The target is profilin from scallops (Pectinidae).

Target sequence: MELQRIDSISLKEEYLLKIWEDYVLENIVEANSCQMAIFDRRTKRRIIGTENFKIQACELSHIAEGVLYPDLVVRNGVTVCGRHYDVRLADGKQGIYARAEEYGCTVCRTQSLLILCVNDSRAVASECNEQVMKLGDFLFQAGM

Starting minibinder: MSKKKKKRLKRAEEFKKAIDEYLKSVEKFLKEIGVSEEERKEIMKEVTNVANVLYATVLYFIQ

In silico complex, binder last:
């Protein structure tokens, strides 16, 4: 009975996270022709994201360190989902903005999350970056 | 208010109801397994805070 109740609670959590995911992806991904995912900053567990956002564990670990220690990323860049990006801005606190020609990559840290977004060639990379950073700022100030 | 915004607000209300049902289920479960009232209060405070941030995010996107 307790195991069945735990499974029922877990299903309700999945439902809530799915609704939250739909809102976030609808307003950022569909609006900007981009791919994104949100990870727990400590565990690196994926919380939400687009189906095609397939980051490697080593890529994510490097980014998680580089957002706080920009010397790790400013010269050699970052790799996200197999594409290499040259870092254009890294403030050592909240974010990394990186480019590969017209492709853009945004990393935003909140208190507990890492938000990653990559655009395709049809999107304006600076607009994608702005929306992701604004969401990250909102989440940070709301306590997440 | 636009028709699209009205539909988003209705969906947000449904999300709030789902949150409330989830919180009730968590508290009921904690009582059933014998978690003390003091510990239940602290656990429910944290779970509620997270759920409120999820709801606030949904409202953030409604323009």
């Amino acid at each position: 009975m307790e195991l069945q109740r735990i499974d029922s609670i877990s299903l309700k959590e999945e439902y809530l996270l799915k609704i939250w995911e739909d809102y976030v992806l609808e307003n950022i991904v569909e609006a900007n022709s981009c791919q994104m995912a949100i990870f727990d900053r400590r565990t690196k567990r994926r919380i939400i994201g687009t189906e095609n956002f397939k980051i490697q564990a080593c890529e994510l670990s490097h980014i998680a360190e580089g957002v706080l220690y920009p010397d790790l990323v400013v010269r050699n860049g970052v790799t996200v989902c197999g594409r290499h990006y040259d870092v254009r801005l890294a403030d050592g606190k909240q974010g990394i903005y990186a480019r590969a020609e017209e492709y853009g990559c945004t990393v935003c840290r909140t208190q507990s999350l890492l938000i990653l977004c990559v655009n395709d060639s049809r999107a304006v990379a600076s607009e994608c970056n702005e929306q992701v950073m604004k969401l990250g700022d909102f989440l940070f100030q709301a306590g997440m | 208010m636009s028709k699209k915004k009205k539909k988003r607000l209705k969906r947000a209300e449904e999300f709030k109801k789902a949150i409330d049902e989830y919180l009730k289920s968590v508290e009921k479960f904690l009582k059933e397994i014998g978690v003390s009232e003091e510990e239940r209060k602290e656990i429910m405070k944290e779970v509620t805070n997270v759920a409120n941030v999820l709801y606030a995010t949904v409202l953030y996107f409604i323009q």

All structures here, and all verdicts on whether a change helps or hurts binding, are computed rather than measured.

Round 1 puts K45R/L54I/V58I/F61L into the binder. K45 has no steady partner, L54 rests on target W20, V58 on target Y23, and F61 on target V24, N27, I28 and L135. The variant scores below the starting design, which remains the parent. Both isoleucines keep the old partners, L61 trades target I28 and L135 for Y23, and binder T57 loses its hydrogen bond to W20. No single substitution can be blamed.

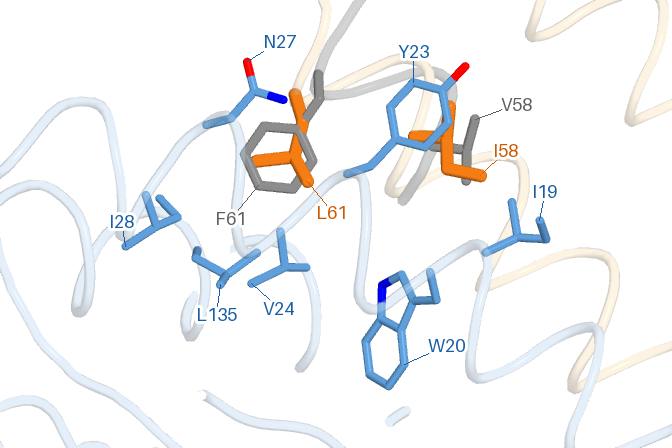
F61L and V58I near target W20, Y23, V24 and N27, with old side chains gray, new ones orange and target residues blue. The close-ups each come from a single predicted structure, whose polar contacts are dashed; the text follows the consensus of the predictions, so the two can differ.

Round 2 tries F61L alone, replacing the ring that reaches target I28 and L135. It scores above the parent and is carried forward. L61 lies against target Y23, V24 and N27. Binder I62 now meets Y23, and binder L54 gains a backbone hydrogen bond to W20 as T57 loses its own bond there. The smaller side chain may let the second helix settle closer.

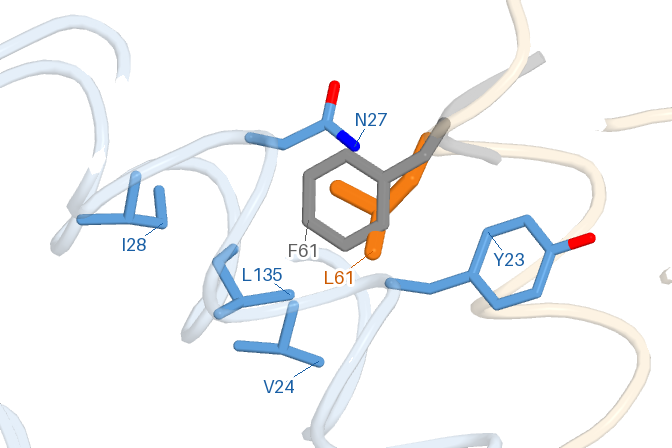
F61L among target Y23, V24, N27, I28 and L135.

Round 3 makes K4H/Y22V/S25Y in the first helix. K4 has no lasting contact, Y22 covers target K12, E13 and L16, and S25 touches K12. The result falls far below the parent, and the binder cannot be placed reliably. Losing the broad tyrosine surface or crowding position 25 could be responsible.

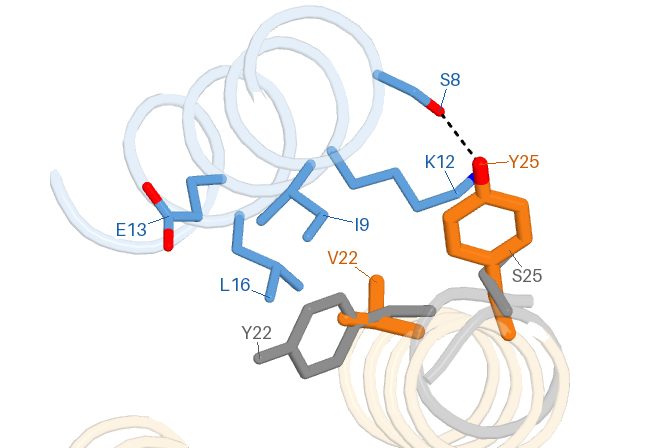
Y22V and S25Y beside target I9, K12, E13 and L16.

In round 4, F15W/L54E/Y60R replaces residues lying against target L16 and I19, W20, and F138, respectively. This scores far below the parent, with no dependable binding geometry. Putting charges into two hydrophobic contacts is probably costly, though the larger ring at 15 may also contribute.

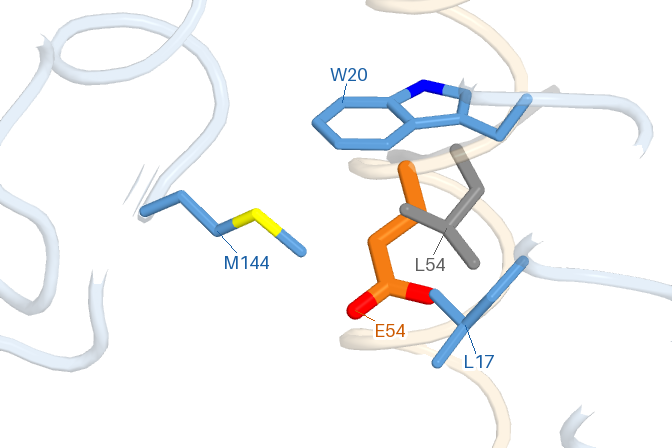
L54E, overlaid on the parent's pose, near target L17, W20 and M144.

Round 5 is T57A, at a threonine resting on target W20. The variant lands far below the parent, and its placement is uncertain. Alanine removes both a hydroxyl and a methyl, suggesting that at least one matters beside the indole ring.

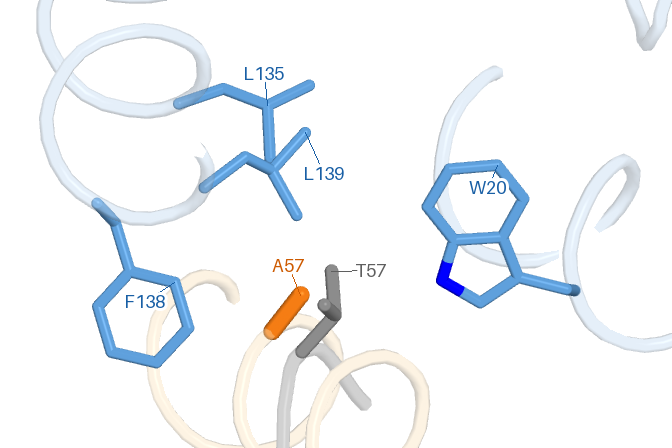
T57A with target W20, L135, F138 and L139.

Round 6 combines R8K/R11K/Y22L. Binder R8 hydrogen-bonds to target Y23 and N27, R11 leans on Y23, and Y22 spans target K12, E13 and L16. The combination scores far below the parent and yields no trustworthy complex. Charge is preserved, so the flat shapes and hydrogen-bonding groups of arginine or tyrosine may be what is missed.

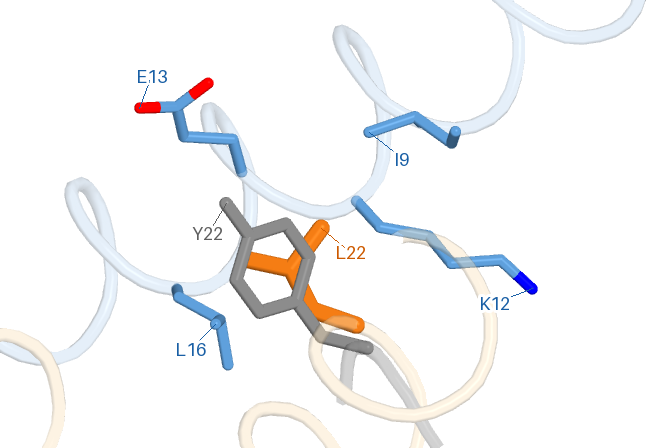
Y22L, overlaid on the parent's pose, with target I9, K12, E13 and L16.

Round 7 introduces R11L/Y22R/I33Y/A56V. Binder R11 and Y22 have the contacts just described, while I33 grazes target E2 and A56 grazes target F138. It scores far below the parent. The binder shifts: Y33 meets target I6 and V56 meets target F138, L139 and M144, but L11 has no stable partner and R22 only brushes target L16. Binder R8 and A12 lose their hydrogen bonds to the target, which the new packing apparently cannot offset.

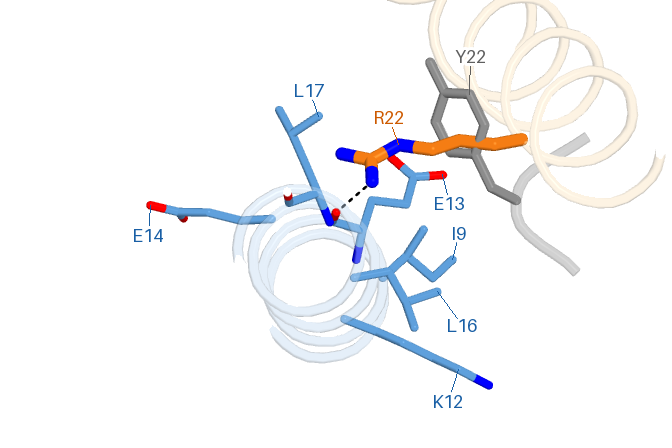
Y22R near target I9, K12, E13 and L16.

Round 8 tests F29Y/V50R. F29 sits on target R5, I6 and I9, and V50 just reaches target M144. The pair scores above the parent and is kept. Y29 retains those partners and adds target E2, while R50 stays peripheral. Binder R8 gains packing on target Y23, although its hydrogen bond to N27 goes, as does that from binder L54 to target W20. Tyrosine may suit this partly polar patch, but its effect is not isolated.

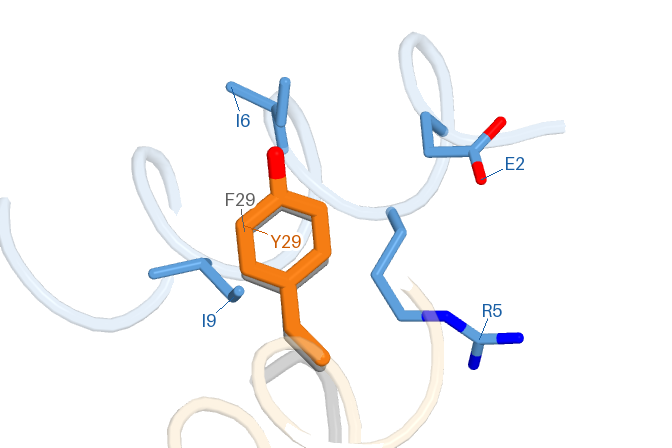
F29Y against target E2, R5, I6 and I9.

Round 9 applies L54P to the leucine on target W20. The score is far below the parent's. Proline still touches W20, but binder V53 leaves target A142 and several polar contacts rearrange. Lacking a backbone NH, proline probably distorts the second helix.

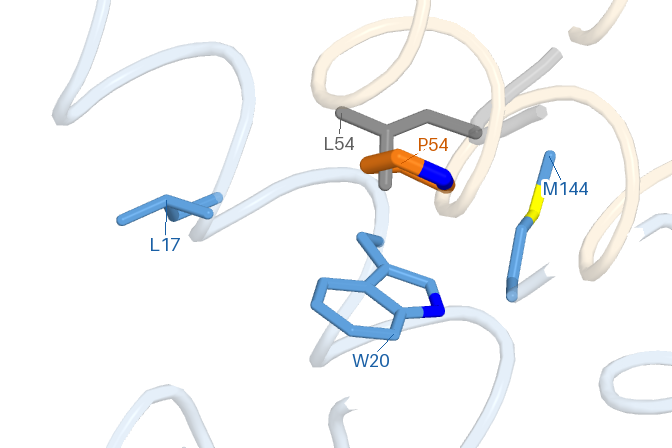
L54P beside target L17, W20 and M144.

Round 10 makes L54I at the same W20 contact. It too comes in far below the parent. I54 still meets the tryptophan, and the only loss is binder R8's packing on target Y23. The contacts do not explain so large a drop.

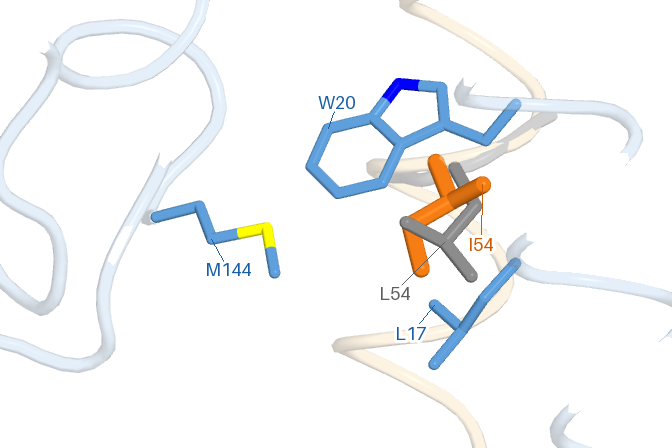
L54I beside target L17, W20 and M144.

Round 11 joins S25E/L54I/T57S. S25 touches target K12, L54 touches target W20, and T57 touches W20 and target L139. The trio scores above the parent and replaces it. E25 forms a salt bridge with target R5, I54 adds target M144, and S57 hydrogen-bonds to W20 while contacting target F138. Binder R11 also pairs with target E26. Since L54I alone is costly, its companions seem to compensate, perhaps through charge pairing or by making room for the branched isoleucine.

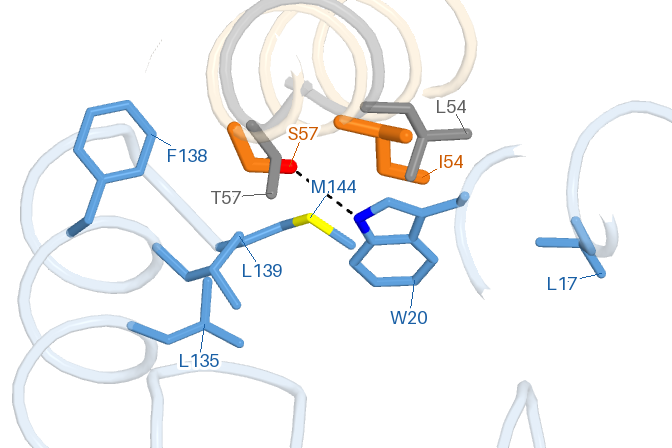
T57S and L54I around target W20, F138, L139 and M144.

Round 12 brings I19L/K28E/A56K/V58I. I19 contacts target L16, K28 sits by the like-charged target R5, A56 meets target F138, and V58 meets target Y23. Scoring above the parent, the set is carried forward. L19 and K56 keep the same partners, I58 adds target W20, and E28 only skims R5. Binder E25 gains a salt bridge to target K12, a hydrogen bond to S8 and packing on I9. Relief of repulsion and fuller coverage of W20 are both plausible causes.

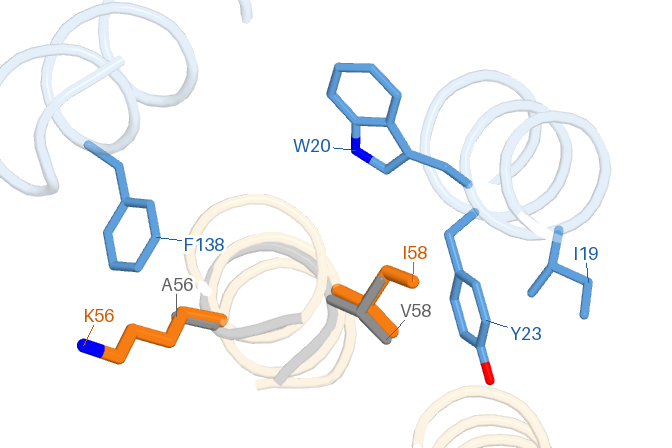
V58I and A56K with target I19, W20, Y23 and F138.

Round 13 tries R8L/A12Q/E28A. Binder R8 and A12 have backbone hydrogen bonds with target Y23, R8 also pairs with target E26, and E28 lightly touches target R5. The variant scores far below the parent. The backbone bonds survive and A28 rests on R5, but the E26 pairing is gone, as is the one between binder E25 and target K12. Those lost salt bridges may account for the decline.

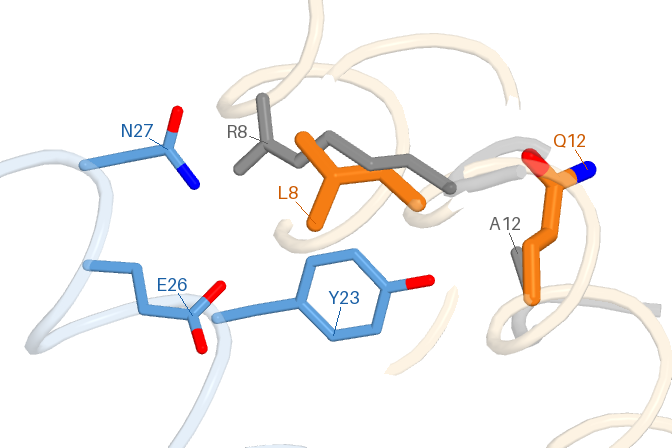
R8L and A12Q near target Y23, E26 and N27.

Round 14 makes S57F/I58L, where S57 contacts target W20 and F138, and I58 contacts W20 and target Y23. This drops far below the parent. F57 spreads over target W20, V24, L135, F138 and L139 but lacks serine's hydrogen bond, and L58 keeps only Y23. Binder R8 and R11 lose salt bridges to target E26 and D22. The bulky ring may push the helices out of position despite its extra contacts.

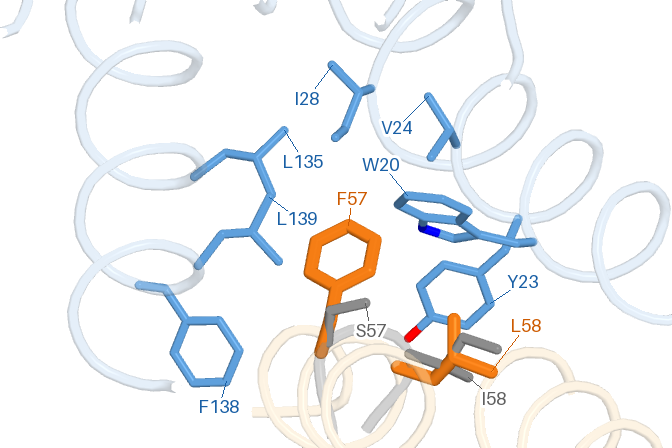
S57F and I58L among target W20, Y23, V24, L135 and F138.

Round 15 tests E25L/I54V/S57Y/L61M. E25 bridges target R5 and K12, I54 and S57 flank target W20, and L61 lies on target Y23, V24 and N27. The design scores far below the parent. L25 cannot form salt bridges, V54 loses target M144, Y57 packs broadly without the W20 hydrogen bond, and M61 retains only N27. Any of these losses could contribute.

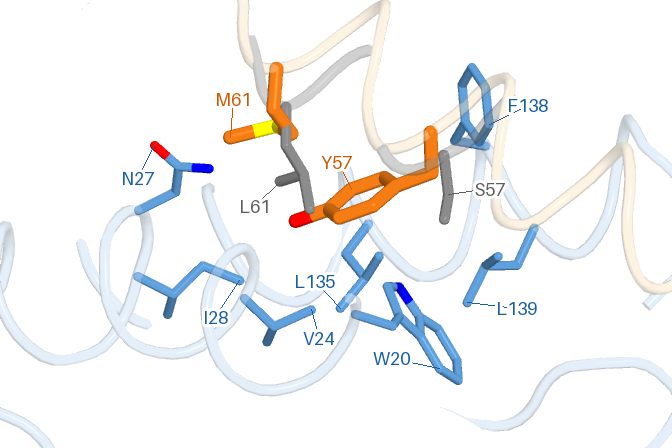
S57Y and L61M with target W20, V24, N27, L135 and F138.

Round 16 introduces R8D/A12Q/F15Y/I58V. Binder R8, A12 and I58 surround target Y23, and F15 covers target L16 and I19. The outcome is a score far below the parent's. Y15 keeps the same partners, but Q12 hardly reaches Y23 and V58 loses target W20. The salt bridges from binder positions 8 and 11 disappear, and aspartate probably fits poorly near the acidic target E26.

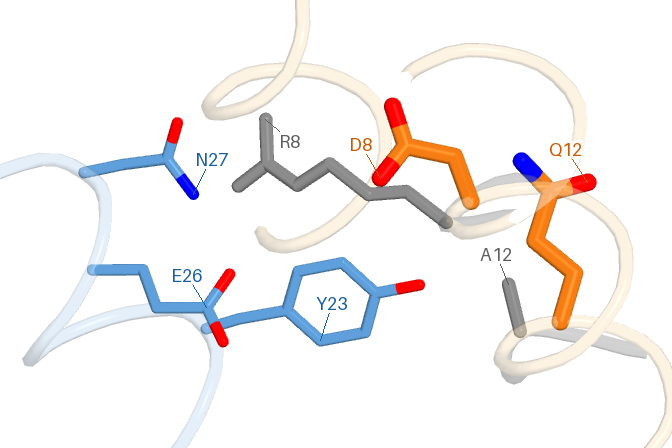
R8D and A12Q near target Y23, E26 and N27.

The best design is the round 12 variant, which scores far above the start and carries I19L/S25E/K28E/F29Y/V50R/L54I/A56K/T57S/V58I/F61L.

Final sequence: MSKKKKKRLKRAEEFKKALDEYLKEVEEYLKEIGVSEEERKEIMKEVTNRANVIYKSILYLIQ

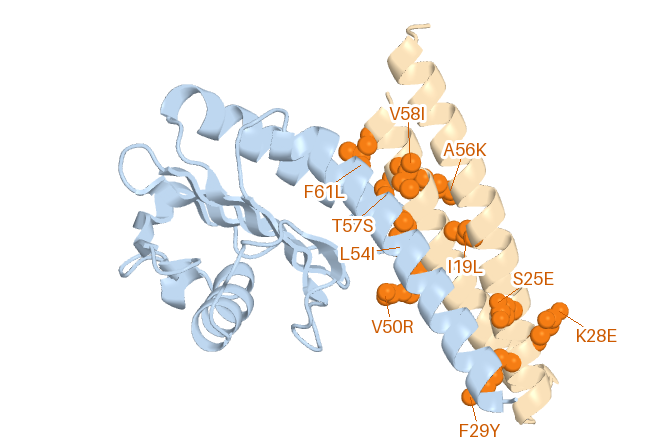
The whole final complex, with the target pale blue, the binder pale orange and side chains that differ from the start as orange spheres.

The predictions favor aliphatic side chains at binder positions 54, 58 and 61 around target W20 and Y23, with a small hydroxyl-bearing residue at 57. Isoleucine at 54 depends on context, succeeding when introduced alongside E25 and S57. Binder V53, K56 and Y60 extend this surface over target F138, A142 and M144.

Along the first helix, the favored binder has F15 and L19 on target L16, and tyrosines at 22 and 29 on either side of target I9. Its charges complement the target's: arginines at 8 and 11 face target E26 and D22, while glutamates at 25 and 32 face the basic patch of target R5 and K12. Many of these preferences rest on grouped substitutions.

The predictions disfavor proline at 54 and alanine at 57. With less certainty about individual causes, they also argue against a charge at 54, an aromatic ring at 57, and replacing binder R8, R11 or Y22.